The target is peptidyl-tRNA hydrolase from Entamoeba: MEYKMVLCVRNDIPMSIGKKCSQCAHAAIGCFQKAMEISPECIIEWENQGAKKVVVKIEDVKEFEVMKQTYEELGILYYEVVDAGRTEINPGTITVLGVGPGPTVLIDVVTGDKHLL

The starting binder is an antibody Fv: VH: DVQLQESGPSLVKPSQTLSLTCSVTGDPIKVYILSWIRKFPGNRLEYMGYVSYRGSTFYNPSLKSRISITRDTSKNQYYLDLNSVTTEDTATYYCANIILKYWGQGTLVTVSA VL: DIVLTQSPATLSVTPGNSVSLSCRASQSVDNLLHWYQQKSHESPRLLIKFASELLSGIPSRFSGSGSGTDFTLSINSVETEDFGMYFCQQLVERPWTFGGGTKLEIK

Folding the sequences together gives this model.
Amino acid sequence: MEYKMVLCVRNDIPMSIGKKCSQCAHAAIGCFQKAMEISPECIIEWENQGAKKVVVKIEDVKEFEVMKQTYEELGILYYEVVDAGRTEINPGTITVLGVGPGPTVLIDVVTGDKHLL
Amino acid sequence: DVQLQESGPSLVKPSQTLSLTCSVTGDPIKVYILSWIRKFPGNRLEYMGYVSYRGSTFYNPSLKSRISITRDTSKNQYYLDLNSVTTEDTATYYCANIILKYWGQGTLVTVSA
Amino acid sequence: DIVLTQSPATLSVTPGNSVSLSCRASQSVDNLLHWYQQKSHESPRLLIKFASELLSGIPSRFSGSGSGTDFTLSINSVETEDFGMYFCQQLVERPWTFGGGTKLEIK
């Protein structure tokens, strides 16, 4: 069964390419650390498959609430990246939602219709 | 805290379109991705498909292009259309959330001349 | 499509006894297997998700086990409220198919 991680990046706020990359790195690390504590078997399987990561774009922060509720029901871990407000955007802004790692078939229920960044 | 209710005709003639509505009350965020399931006489369950909160769909290939699932977010309503029905589409139809934890009570639709 | 075969088709039991219901998949579904109960004139009720995770509010006499192709729903000390139909469902491959069900009835 295929496993992946999806990094859902806000595309409706101003972020440079470098900022998007660093926020995605925070999301990936957050997902990994959370999964190591709660679902280490998912990490093992995901890494054995090559640690697949997909980056998609989100045009509305309200989508994050629907995604979080759905992933909680599906038992898929997620991690919110909140920007400290040091550069391009307001403090406390949610910039990326990291999802997984987990079974692709479950993750795609929500993210399967998102566009790649 | 969330309730789902199917509504629509209980009798549909062959070759017509079966049209059902699922109304969600209470806490609609718990049912943002909505599934349709049917139970045939003889207790066979079939997962028909779902619609995502953005309107993306998945349809069971066994229903081919006969099925359409849509939503109206302003009304918290979801719709099932099944075209060109036959007597083999006679079943109890349910709406449910994506993990099938919250179910409507079901509505029996009979397809008969 | 993945075929789920449930056995036995009917299981008669005296309340107080324990039972096990079988679900076998035509190919591996890992642990992506749910169990449902449906009593007469009611909607299905999700009992167990992901083979072994008991939903909140479901009595602890229910348990699930298995992985891959062979799965078991166990009811320890059956109560009169437990009679009805039991279905398994796989979520590894869409369409998410169901088993044919096991009817649990009073002996």

Residues are numbered sequentially along each chain, not by an antibody scheme, and those without a chain label belong to the target. The site is largely helical, with hydrophobic V66, L74, L106 and V109 accompanied by acidic E63, E73 and D113 and the N-terminal M1. The heavy-chain loops meet the acidic residues and part of the hydrophobic surface, while the light chain covers M1 and L106 and shares L74 and V109.

All structures and binding outcomes here are computed, with no affinity measurements behind them. Each mutant is made from, and compared with, the best design so far, called the working design.

## Heavy-chain I99K + Y102L

Next to the starting design, the heavy-chain I99K + Y102L mutant is predicted to bind far worse. In CDR-H3, heavy-chain I99 rests against E73 and L74, whereas heavy-chain Y102 only grazes E73. The mutant cannot be placed reliably on the target. Lost hydrophobic packing is a plausible cause, but the effects of the two replacements cannot be separated.

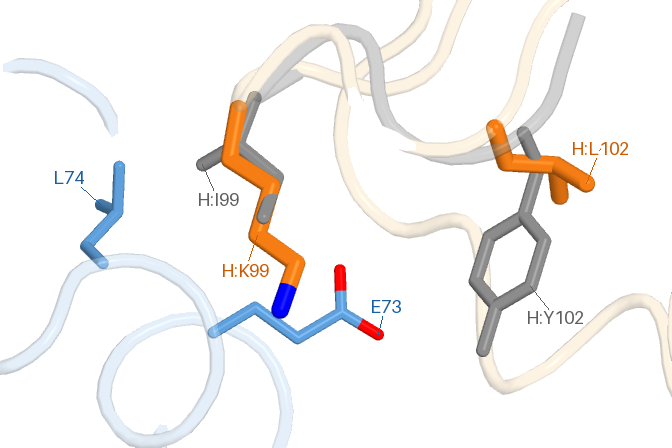
Heavy-chain I99K + Y102L near E73 and L74, with old side chains in gray, new ones in orange and target residues in blue. Only one of the repeated predictions is pictured each time, with dashes for its possible hydrogen bonds; the description keeps to bonds found in a majority of the models.

## Light-chain V92F

Assuming the binder acquires light-chain V92F, the complex is expected to be much less stable. The CDR-L3 valine lies against M1, and with phenylalanine no convincing binding arrangement emerges. Both side chains are hydrophobic, which suggests that the ring is too bulky for this spot.

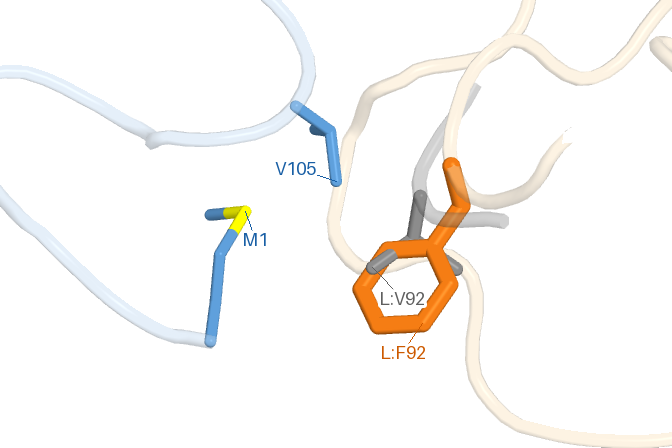
Light-chain V92F beside target M1 and V105.

## Heavy-chain I98L

Following heavy-chain I98L, the modelled complex is less stable. This CDR-H3 isoleucine contacts V109, while the leucine's position remains uncertain. Leucine has the same volume but branches farther from the backbone, so the fit probably depends on shape as well as hydrophobicity.

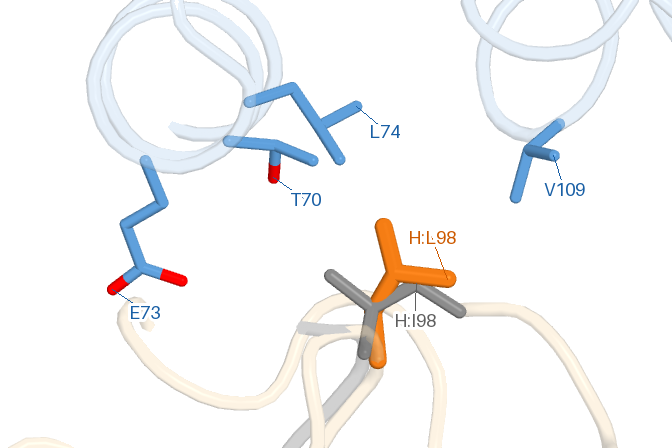
Heavy-chain I98L among target T70, E73, L74 and V109.

## Heavy-chain N97K + I99E

Compared with the working design, the heavy-chain N97K + I99E mutant is predicted to bind about equally well. At heavy-chain position 97, a hydrogen bond to E73 becomes a salt bridge. The new glutamate still touches E73, but it brings like charges together and lacks the isoleucine's contact with L74. A gain may therefore be offsetting a loss within CDR-H3. The pair is not kept.

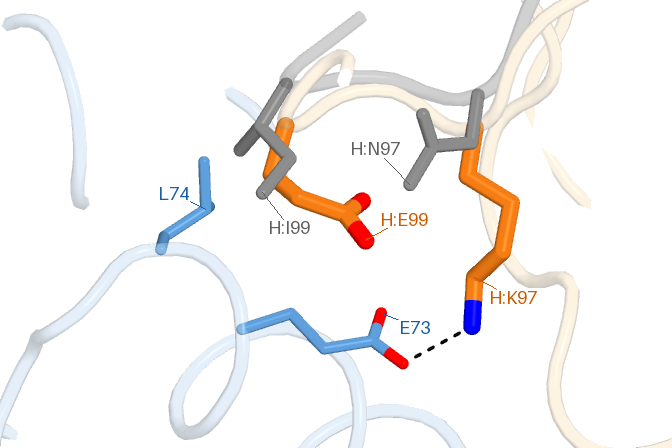
Heavy-chain N97K + I99E with target E73 and L74.

## Light-chain F50V

If the binder acquires light-chain F50V, the complex is expected to be far less stable. The CDR-L2 phenylalanine spans L74 and L106, and the mutant has no dependable modelled interface. Valine is probably too short to cover these leucines as the ring does.

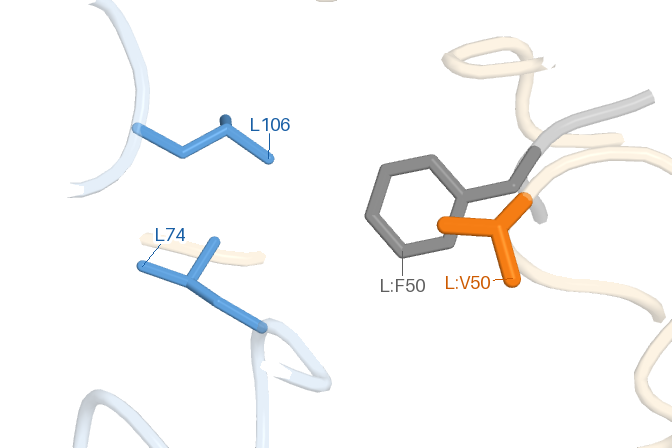
Light-chain F50V with target L74 and L106.

## Heavy-chain S56N + light-chain V92N

After heavy-chain S56N + light-chain V92N, computed stability falls sharply. The CDR-H2 serine sits against D113 and hydrogen-bonds to it, and the valine gives M1 a nonpolar neighbour. The contacts of the asparagines cannot be established. One might disturb a short polar contact and the other crowd M1 with an amide, so either could account for the loss.

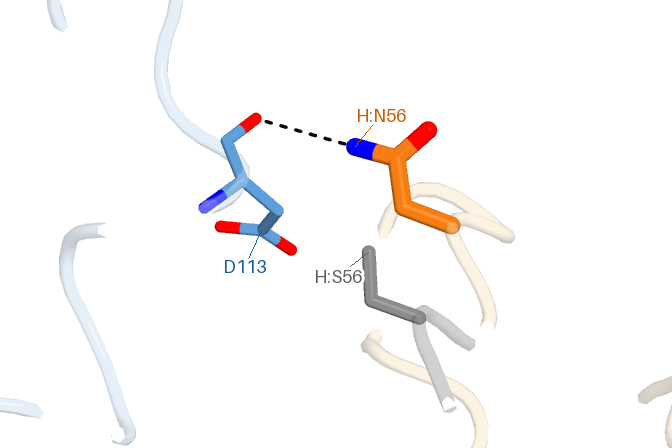
Heavy-chain S56N beside target D113.

## Heavy-chain Y53R

Relative to the working design, the heavy-chain Y53R mutant is predicted to bind much more weakly. The CDR-H2 tyrosine hydrogen-bonds to E63 and lies across E63 and V66. Arginine could in principle pair with E63, yet no well-defined complex results. A complementary charge seems a poor substitute for a ring that combines packing with a polar tip.

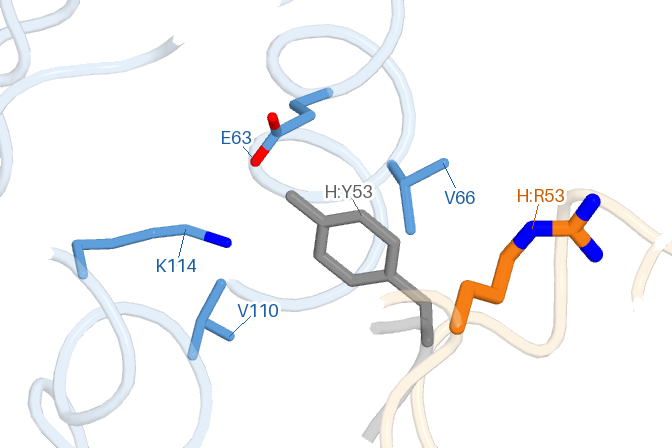
Heavy-chain Y53R among target E63, V66, V110 and K114.

## Heavy-chain I33V

Should the binder acquire heavy-chain I33V, the complex is expected to be about as stable as before. The CDR-H1 isoleucine only brushes T70, V109 and V110, and the valine settles against V109. The missing carbon apparently matters little. The working design keeps its isoleucine.

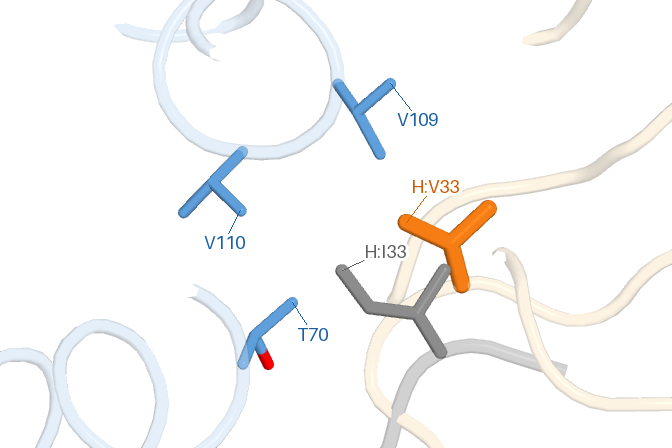
Heavy-chain I33V near target T70, V109 and V110.

## Light-chain D30M

Following light-chain D30M, the complex is predicted to be less stable. The CDR-L1 aspartate contacts M1. Methionine might seem a natural partner for another methionine, but the mutant's placement is uncertain, and the contacts do not explain the decline.

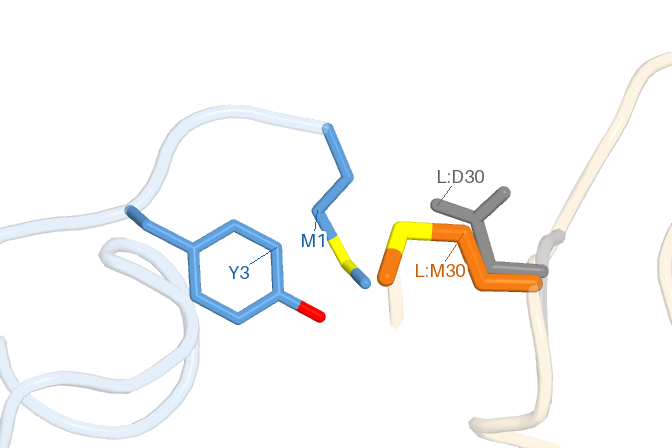
Light-chain D30M, laid onto the earlier design's pose, with target M1 and Y3.

## Heavy-chain I33F + light-chain V92K

Next to the working design, the heavy-chain I33F + light-chain V92K mutant has far weaker predicted binding. A ring replaces the isoleucine that skims T70, V109 and V110, and a long, charged side chain replaces the valine against M1. No trustworthy structure emerges. Crowding is possible at either position, and neither replacement can be singled out.

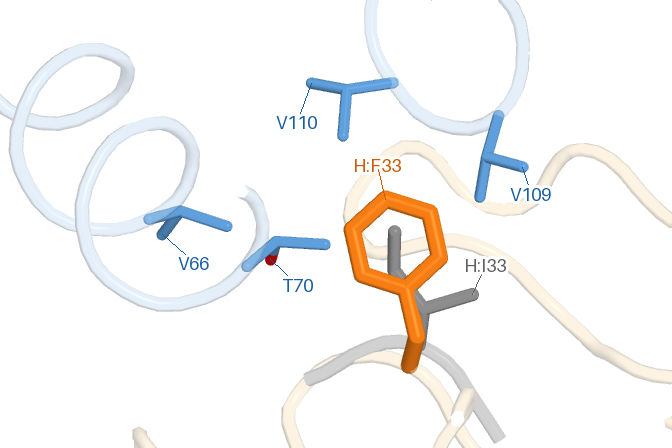
Heavy-chain I33F among target V66, T70, V109 and V110.

## Heavy-chain I99Y

Assuming the binder takes on heavy-chain I99Y, the complex is expected to be much less stable. The isoleucine's packing against E73 and L74 gives way to an unresolved interface. Since the earlier lysine mutant also fares badly, and glutamate is tolerated alongside heavy-chain N97K, this position may have little room for long or bulky side chains.

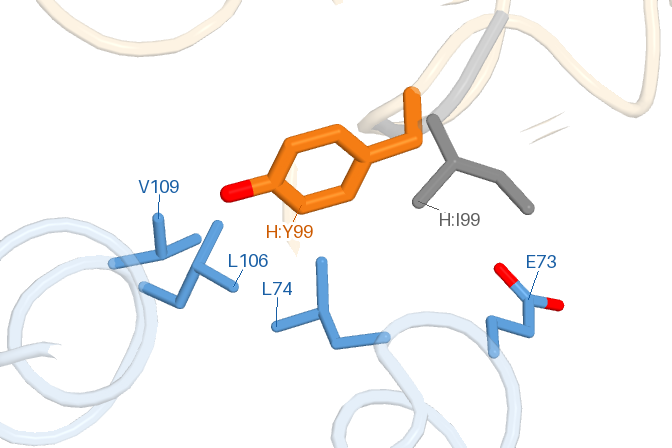
Heavy-chain I99Y with target E73, L74, L106 and V109.

## Heavy-chain S52N + light-chain D30E

Following heavy-chain S52N + light-chain D30E, the modelled complex is more stable. The CDR-H2 asparagine preserves the serine's hydrogen bond to D113. The glutamate, one carbon longer than aspartate, stays against M1 and also reaches Y3 with a hydrogen bond.

Elsewhere, heavy-chain R54 gains a salt bridge to D113, heavy-chain Y53 meets V110 and heavy-chain I98 meets L74, although light-chain F50 loses L106. The benefit may come from either replacement or from this wider adjustment. The pair is carried forward as the new working design.

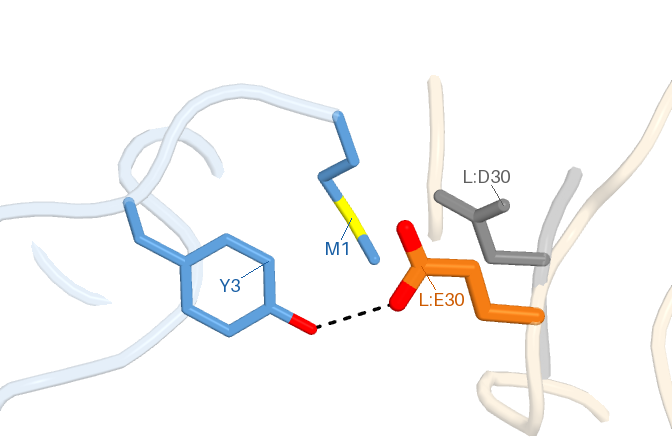
Light-chain D30E beside target M1 and Y3.

## Light-chain E30F

Against the new working design, the light-chain E30F mutant is predicted to bind about equally well. Phenylalanine keeps the contact with M1 but gives up the hydrogen bond to Y3. Heavy-chain I98 also loses L74, and light-chain V92 loses M1. The ring's broad surface may compensate, and the bond to Y3 appears dispensable. Glutamate is retained.

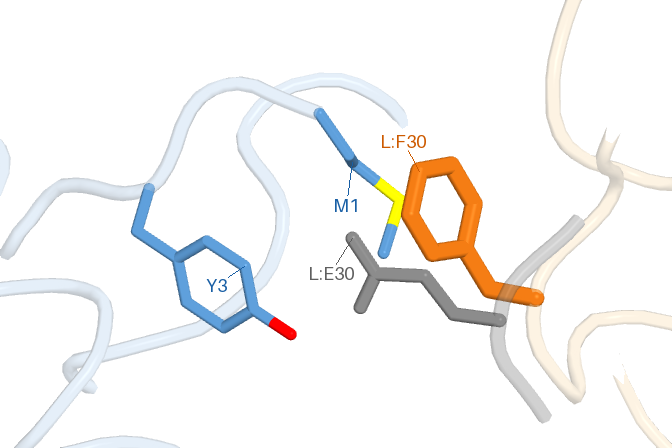
Light-chain E30F beside target M1 and Y3.

## Heavy-chain N97P + light-chain F50L

If the binder acquires heavy-chain N97P + light-chain F50L, the complex is expected to be far less stable. In the working design, the asparagine makes only glancing contact with E73, while the phenylalanine covers L74 and G75. The mutant's binding geometry is unclear. Losing the ring could be costly, as with light-chain F50V, but proline could also distort CDR-H3.

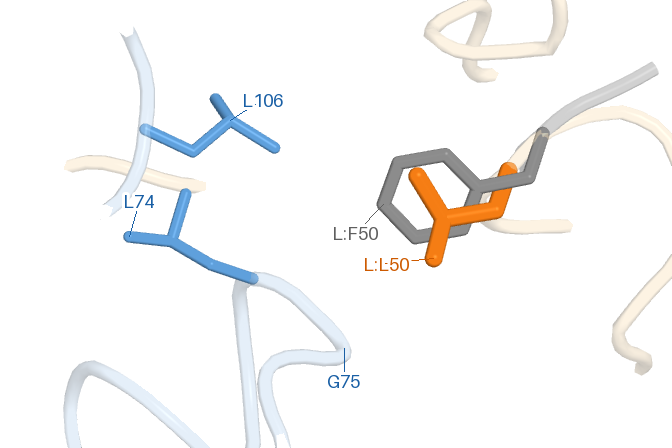
Light-chain F50L with target L74, G75 and L106.

## Light-chain V92A

After light-chain V92A, the computed complex is far more stable. Valine presses against M1, whereas alanine only grazes M1 and V105. Light-chain E30 adds packing against Y3, and heavy-chain Y53 loses V110. These contacts alone hardly explain so large a gain. A smaller side chain may let the light chain seat more comfortably around M1, which would fit the poor results of the mutants carrying phenylalanine, asparagine or lysine here. The replacement joins the working design.

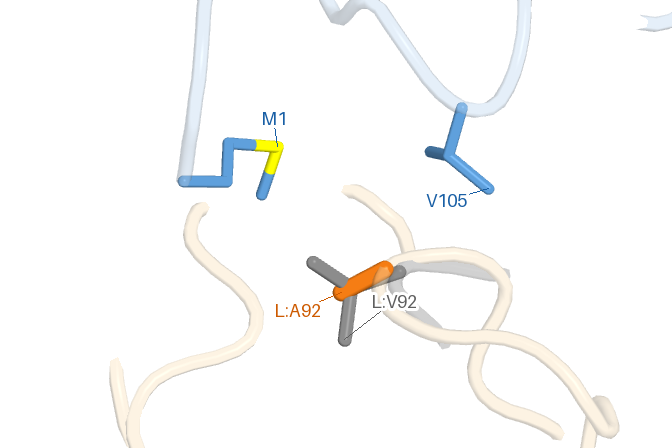
Light-chain V92A beside target M1 and V105.

## Heavy-chain Y32K + K101E

Next to this working design, the heavy-chain Y32K + K101E mutant has much the same predicted affinity. In CDR-H1, lysine keeps the tyrosine's contact with V66, presumably through its aliphatic stem, but not that with Q69. Neither side chain at heavy-chain position 101 engages the target consistently. Heavy-chain N52 loses its bond to D113 and heavy-chain I99 loses L74, and it is unclear why these losses cost so little. The pair is not adopted.

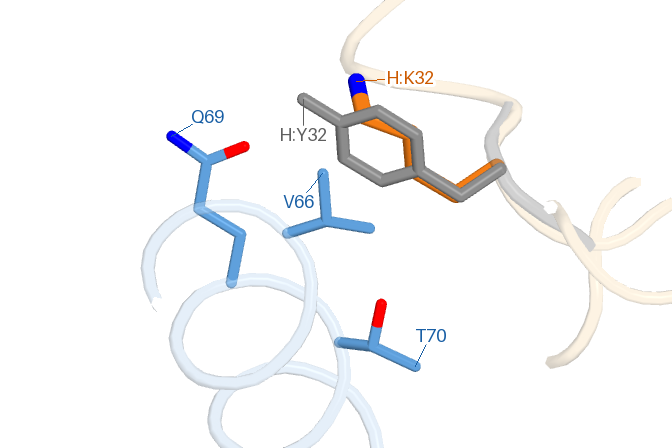
Heavy-chain Y32K near target V66, Q69 and T70.

## Light-chain E30D + L91S

Assuming the binder acquires light-chain E30D + L91S, the complex is expected to be much less stable. Aspartate still meets M1 but loses both the packing and the hydrogen bond with Y3. In CDR-L3, the leucine against L106 becomes a serine that scarcely reaches V105 and L106. Both shorter side chains withdraw from the target, and either or both may cause the decline.

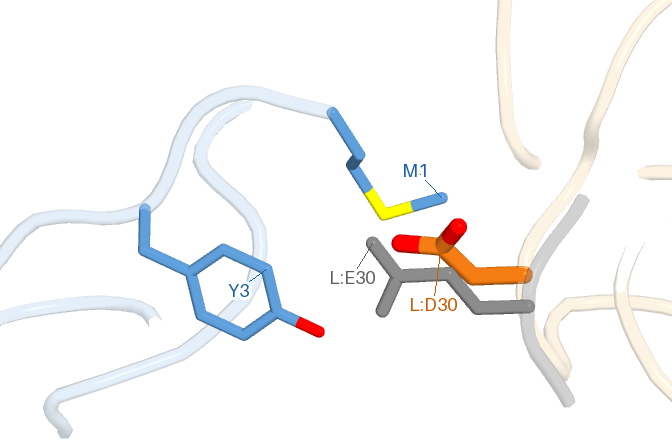
Light-chain E30D beside target M1 and Y3.

## The resulting design and the target's preferences

The best design overall carries heavy-chain S52N + light-chain D30E + light-chain V92A. Its interface is modelled with confidence, and it is predicted to bind far better than the starting design.

Its sequence is: VH: DVQLQESGPSLVKPSQTLSLTCSVTGDPIKVYILSWIRKFPGNRLEYMGYVNYRGSTFYNPSLKSRISITRDTSKNQYYLDLNSVTTEDTATYYCANIILKYWGQGTLVTVSA VL: DIVLTQSPATLSVTPGNSVSLSCRASQSVENLLHWYQQKSHESPRLLIKFASELLSGIPSRFSGSGSGTDFTLSINSVETEDFGMYFCQQLAERPWTFGGGTKLEIK

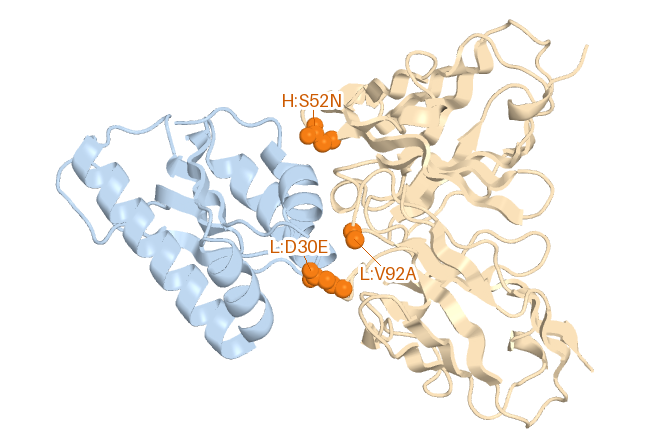
The final complex, with the target in pale blue, the binder in pale orange and side chains that differ from the start as orange spheres.

The predictions favor closely fitted hydrophobic side chains over L74, L106 and V109. Heavy-chain I98 and I99 and light-chain F50 appear central, supported by light-chain L32, L91 and W96. Isoleucine is preferred to leucine at heavy-chain position 98 and to tyrosine at 99, and light-chain position 50 does best with its aromatic ring. Heavy-chain position 33 accepts isoleucine or valine.

At the acidic E63 and D113, the favored design presents hydrogen-bonding groups and a positive charge through heavy-chain N52, Y53 and R54, with a small serine at heavy-chain position 56. Near M1, the clearest preference is for alanine at light-chain position 92, while glutamate and phenylalanine serve about equally at light-chain position 30.

The predictions argue against bulk at light-chain position 92 or heavy-chain position 99, against shrinking light-chain F50, and against trading the ring of heavy-chain Y53 for a charge. Fit appears to matter more than side-chain size or the mere presence of a contact, since the largest predicted gain comes from making a contacting residue smaller.